Improving a minibinder against an archaeal putative nickel-responsive regulator

The target is a putative nickel-responsive regulator from archaea, and the sequence used here may cover just one domain. The binding site combines a helical stretch, carrying acidic and nonpolar side chains, with a neighboring loop and strand.

Target sequence: MGREMKFGVYIPKELAHELDECMKALGVTNKSKIIQEALRLFIAEHRWRVHGKALGAVIVLYNHDVPNVDESLTDIQHGFLDLILSSLHIHLSKNMCAQIIVVRGSTEQLKDLVGKLMELRGVELVRTVIIGLER

The starting design is a 65-residue minibinder: NKEYRKEVIELRKALLQEAIKLKAKGGDPELLKKGSSAFEALRKNPPKEVFERAKEVLEELRKAQ

Every structure and every effect on binding described here comes from computation, not experiment.

On the binder's first helix, Arg5 hydrogen-bonds to target Asn68, and Arg12 forms salt bridges with target Glu71 and Asp75. Binder Leu16 rests against target Thr74, Gln77 and His78, while binder Ala19, Ile20 and Lys23 cover target Leu81, Asp82 and Ile84. On the binder's second helix, Phe39 meets target Thr74 and His78, and Arg43 pairs with target Asp75. Each design below mutates the running best, initially this sequence, and is compared with it. All mutations are in the binder.

The first design changes Phe39 to Met and Arg43 to Pro, and predicted affinity is lower. Met39 keeps contact with target His78 but not Thr74, and Pro43 gives up the salt bridge to target Asp75. Proline also tends to disrupt helices, though the mutations' effects cannot be separated.

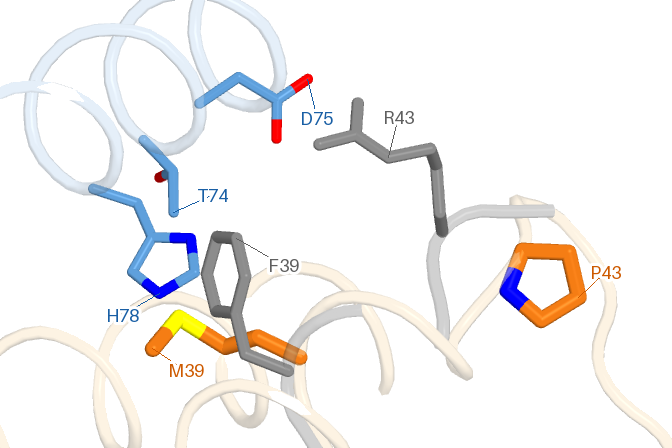
Phe39 to Met and Arg43 to Pro near target Thr74, Asp75 and His78, with old side chains gray, new ones orange and target residues blue. In every panel, a dashed line is a polar contact in that particular model; the text goes by what most predictions agree on, which may be fewer bonds.

Combining Leu16 to Ala, Ala19 to Arg and Phe39 to Leu is strongly disfavored by the calculation. No reliable binding arrangement emerges. Shrinking both side chains that cover target Thr74 and His78 may leave a gap, while Arg19 puts a bulky charge where alanine met target Leu81.

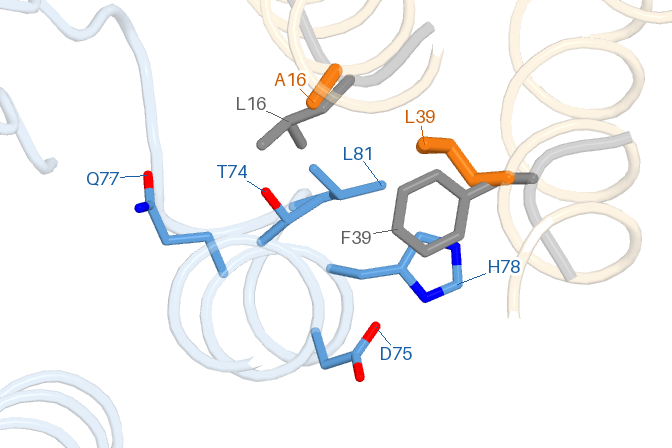
Leu16 to Ala and Phe39 to Leu beside target Thr74, Asp75, Gln77, His78 and Leu81.

With Glu40 to Asp, Pro47 to Val and Arg53 to Lys, predicted affinity is higher. On the second helix, Glu40 only grazes target His78, whereas the shorter Asp40 hydrogen-bonds to it. Binder Ile9 and Arg12 also settle against target Glu71. Positions 47, in a loop, and 53, on the third helix, have no lasting target contact before or after. The hydrogen bond is a plausible contributor but is not tested alone. All three mutations enter the running best.

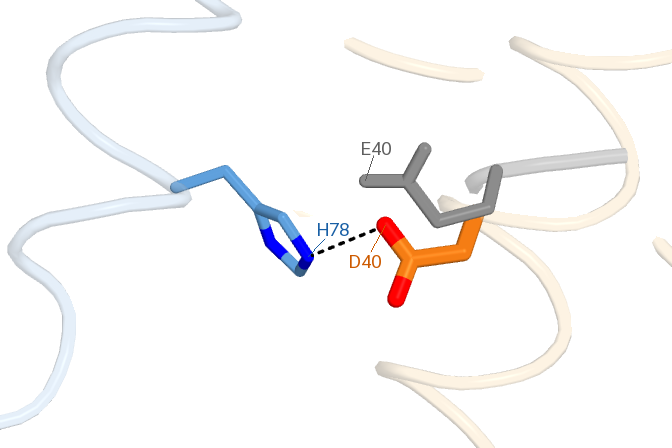
Glu40 to Asp beside target His78.

A design with Ile9 to Tyr, Phe39 to Gln and Arg43 to Glu is expected to be a much weaker binder. Its placement on the target is uncertain. Tyrosine may crowd target Glu71, glutamine removes the ring covering target Thr74 and His78, and Glu43 could be repelled by target Asp75.

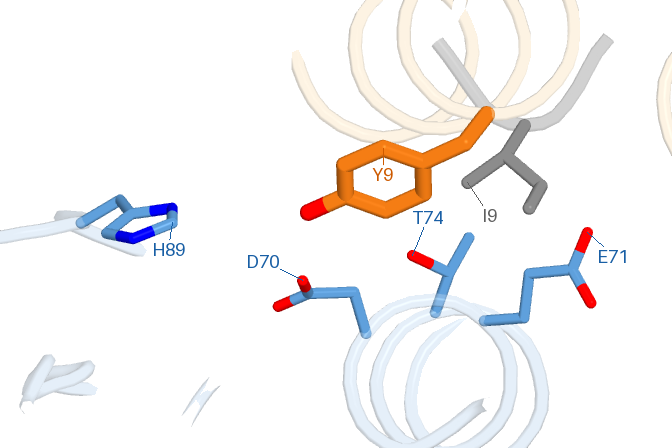
Ile9 to Tyr with target Asp70, Glu71, Thr74 and His89.

Changing Leu16 to Thr and Ile20 to His is predicted to destabilize the complex greatly. The model cannot position this binder reliably. In the running best, Leu16 lies against the target helix and Ile20 against target Ile84 and Ser86, so more polar replacements probably weaken a hydrophobic strip on the first helix.

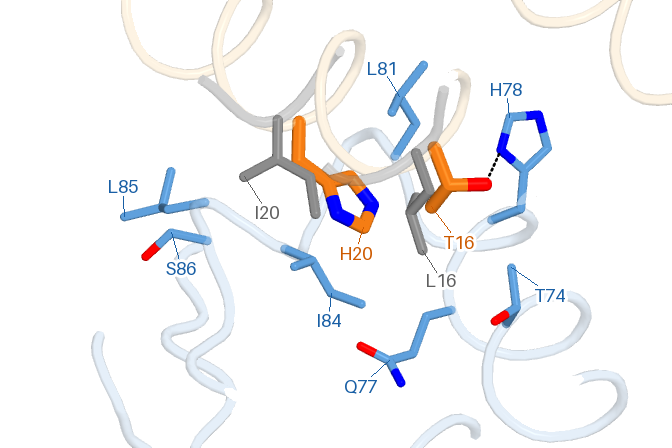
Leu16 to Thr and Ile20 to His among target Thr74, Gln77, His78, Leu81, Ile84, Leu85 and Ser86.

The calculation disfavors the combination of Ile9 to Val, Lys13 to Asn and Arg43 to Tyr. Val9 still meets target Glu71, and Asn13 replaces lysine's packing against target Thr74 with a hydrogen bond. Tyr43 only skims target Glu71 and Asp75, and binder Asp40 loses its hydrogen bond. Removing positive charge near an acidic surface may be part of the cost.

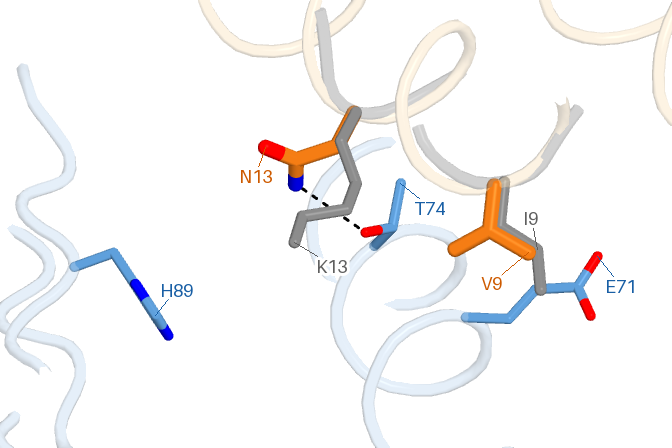
Ile9 to Val and Lys13 to Asn near target Glu71, Thr74 and His89.

Leu16 to Gln, on its own, lowers predicted affinity. Glutamine hydrogen-bonds to the backbone of target Thr74 and touches target Leu81, but loses leucine's fit against Thr74, Gln77 and His78. New polar contacts appear elsewhere too, yet they apparently cannot replace that nonpolar packing.

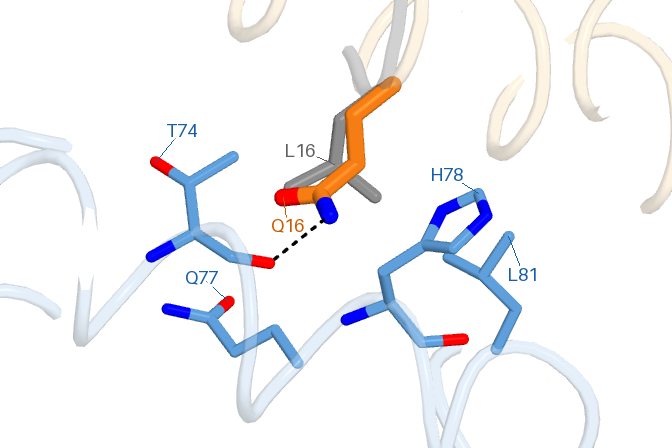
Leu16 to Gln beside target Thr74, Gln77, His78 and Leu81.

The single mutation Arg43 to Lys is predicted to stabilize the complex. In the running best, arginine simply leans on target Asp75. Lysine keeps that contact and forms salt bridges with target Glu71 and Asp75, although binder Asp40 loses its hydrogen bond. The charge is unchanged, so lysine's smaller tip may fit these acids better. Lys43 is carried forward.

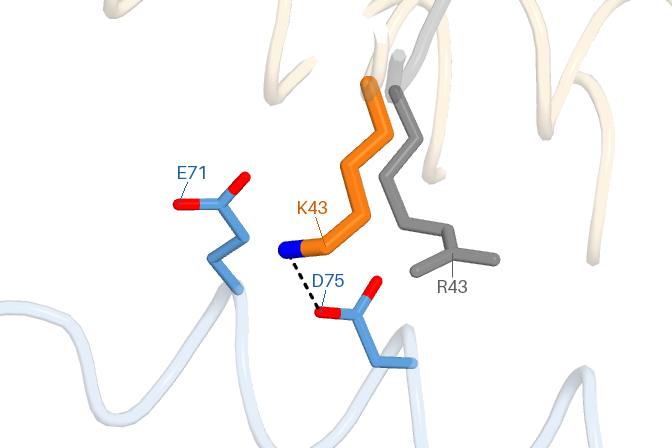
Arg43 to Lys near target Glu71 and Asp75.

Pairing Arg12 to Lys with Gln17 to Met gives a design expected to be a stronger binder. Lys12 preserves the salt bridges to target Glu71 and Asp75, and Met17 lies against target Ser87, which glutamine hardly reached. Binder Phe39 now also meets target Asp75, and binder Asp40 regains its hydrogen bond, while Lys43 loses its bridge to target Glu71. Neither mutation can take the credit alone, and both join the running best.

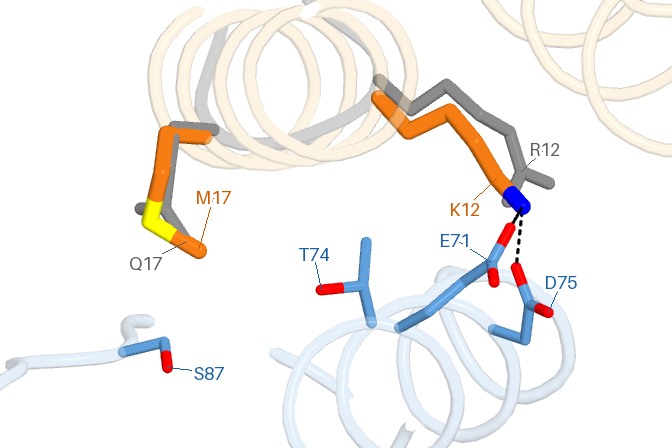
Arg12 to Lys and Gln17 to Met with target Glu71, Thr74, Asp75 and Ser87.

For Ile9 to Asn, Lys12 to Met and Leu16 to Gln together, predicted affinity is far lower. No dependable complex is modelled. Met12 cannot form salt bridges with target Glu71 and Asp75, and the other mutations make nonpolar contact positions polar. Gln16 was already unfavorable alone, and the rest probably adds to the loss.

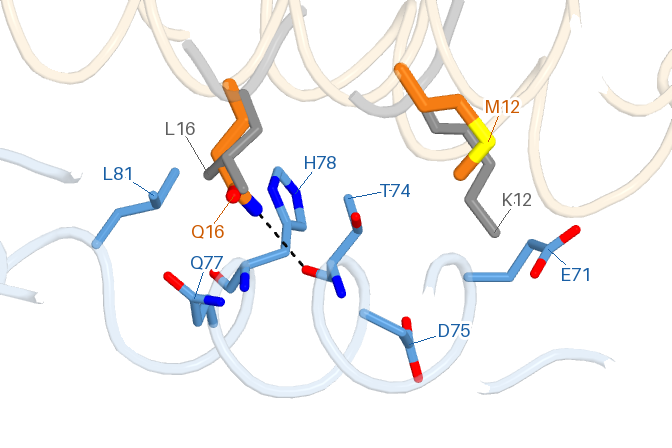
Lys12 to Met and Leu16 to Gln beside target Glu71, Thr74, Asp75, Gln77, His78 and Leu81.

Gln65 to Asn leaves predicted affinity about the same. This residue ends the binder chain, and neither side chain holds a contact with the target. The running best keeps Gln65.

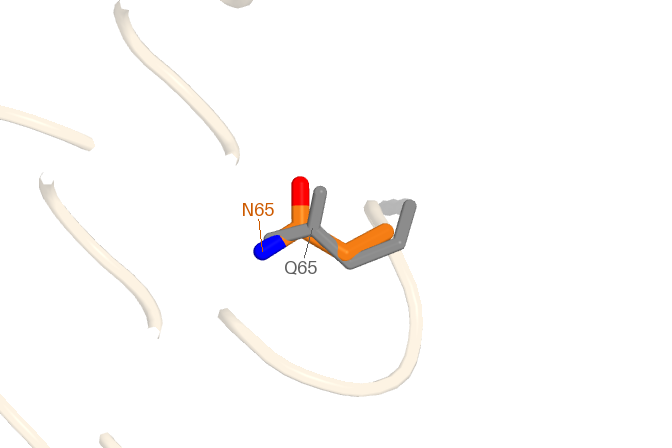
Gln65 to Asn, with no target residue close enough to be drawn.

The design carrying Arg5 to Asn, Met17 to Tyr and Ser36 to Leu is heavily disfavored by the calculation. Asn5 loses the salt bridge that arginine makes with target Glu71 in the running best, and Tyr17 scarcely reaches target Ser87. On the second helix, Leu36 contacts target Leu81 where serine brushed His78, but binder Phe39 loses target Asp75 and binder Asp40 loses its hydrogen bond. The new hydrophobic contact seems too little to compensate.

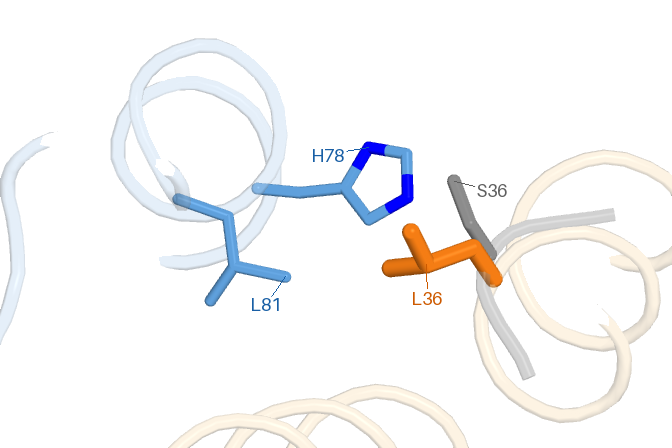
Ser36 to Leu near target His78 and Leu81.

Asn1 to Ser, Ile9 to Val and Lys12 to Arg together are predicted to destabilize the complex. Position 1 stays clear of the target, Val9 still touches target Glu71, and Arg12 keeps the salt bridges, so the mutated residues' contacts do not explain the result. Nearby, binder Lys13 slips off target Thr74, and binder Phe39 and Asp40 lose contacts, though others form.

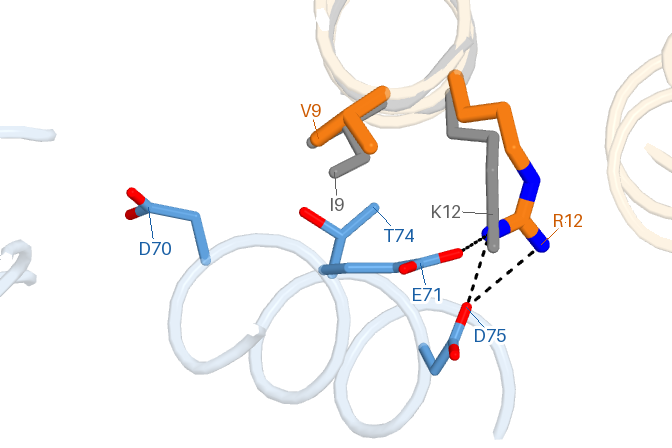
Ile9 to Val and Lys12 to Arg with target Asp70, Glu71, Thr74 and Asp75.

Mutating Lys23 to Phe and Phe39 to His yields what is expected to be a far weaker binder. The model finds no convincing way to seat it. Lys23 lies along target Leu81 and hydrogen-bonds to the backbone of target Ile84, which phenylalanine's side chain cannot do. His39 retains a ring, but a smaller and more polar one.

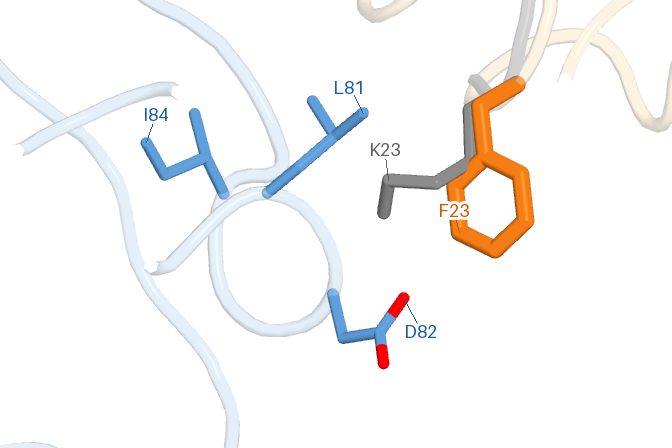
Lys23 to Phe, with the variant laid onto the earlier design's pose, near target Leu81, Asp82 and Ile84.

With Lys13 to Ser alone, predicted affinity is much lower. Serine hardly reaches target Thr74, against which lysine's long chain rests, and binder Lys23 loses its backbone hydrogen bond to target Ile84. Lost charge and serine's weaker preference for helices may also matter, since the contact changes look modest for so large an effect.

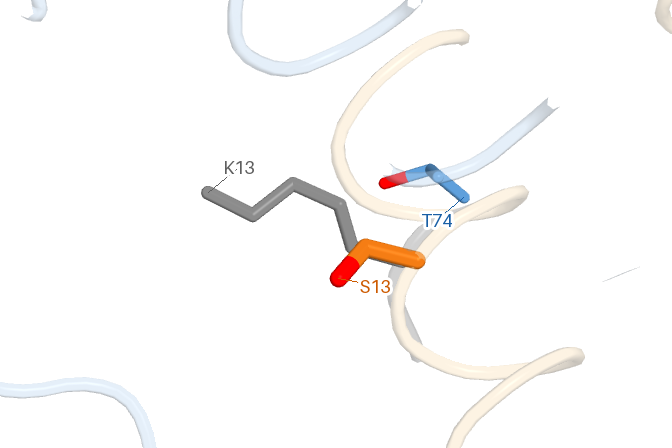
Lys13 to Ser beside target Thr74.

Phe39 to Gly is predicted to destabilize the complex severely. The ring's contacts with target Thr74, Asp75 and His78 dwindle to a faint touch on His78, and binder Met17, Lys23 and Asp40 each lose a contact. This single mutation suggests that the ring anchors the interface, although glycine may also loosen the helix.

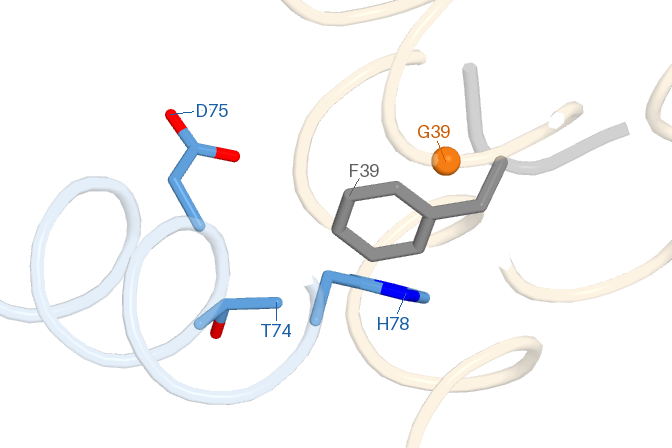
Phe39 to Gly near target Thr74, Asp75 and His78.

Met17 to Val makes little difference to predicted affinity. Valine loses the contact with target Ser87, while binder Lys23 gains one with target Asp82. The Ser87 contact therefore appears dispensable, though the running best retains Met17.

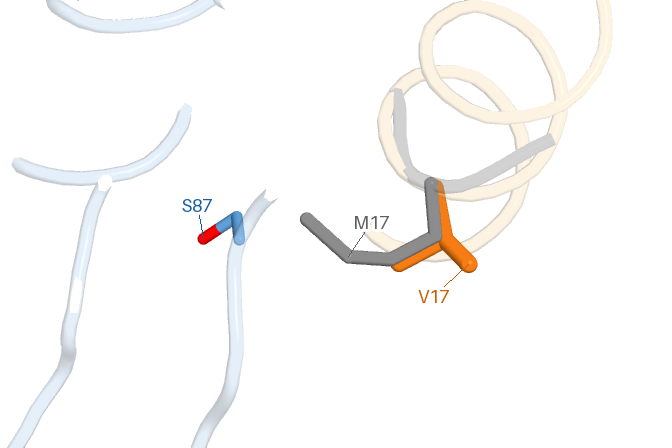
Met17 to Val near target Ser87.

The best design overall carries Arg12 to Lys, Gln17 to Met, Glu40 to Asp, Arg43 to Lys, Pro47 to Val and Arg53 to Lys. Its predicted affinity is far higher than the starting design's, and its interface is modelled with confidence.

Final sequence: NKEYRKEVIELKKALLMEAIKLKAKGGDPELLKKGSSAFDALKKNPVKEVFEKAKEVLEELRKAQ

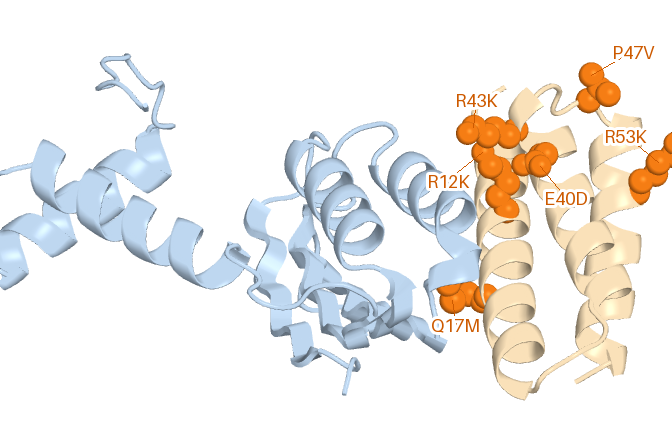
The whole final complex, with the target pale blue, the binder pale orange and side chains that differ from the start as orange spheres.

Against this target, the predictions favor a nonpolar center bordered by positive charge. Binder Leu16 and Phe39 cover target Thr74 and His78, supported by the long side chain of Lys13, and each has a single mutation showing its importance. Binder Ile9 meets target Glu71, while binder Ala19, Ile20 and Lys23 extend the interface over target Leu81, Ile84 and Ser86, though these were only changed in combinations.

Near target Glu71 and Asp75, the favored design places Arg5, Lys12 and Lys43, with the clearest evidence for lysine over arginine at position 43. Binder Asp40 offers a hydrogen bond to target His78, whereas positions 17 and 65 tolerate some change. The calculations argue against shrinking positions 13 and 39, making position 16 polar, or stripping positive charge from the face that meets the target's acids.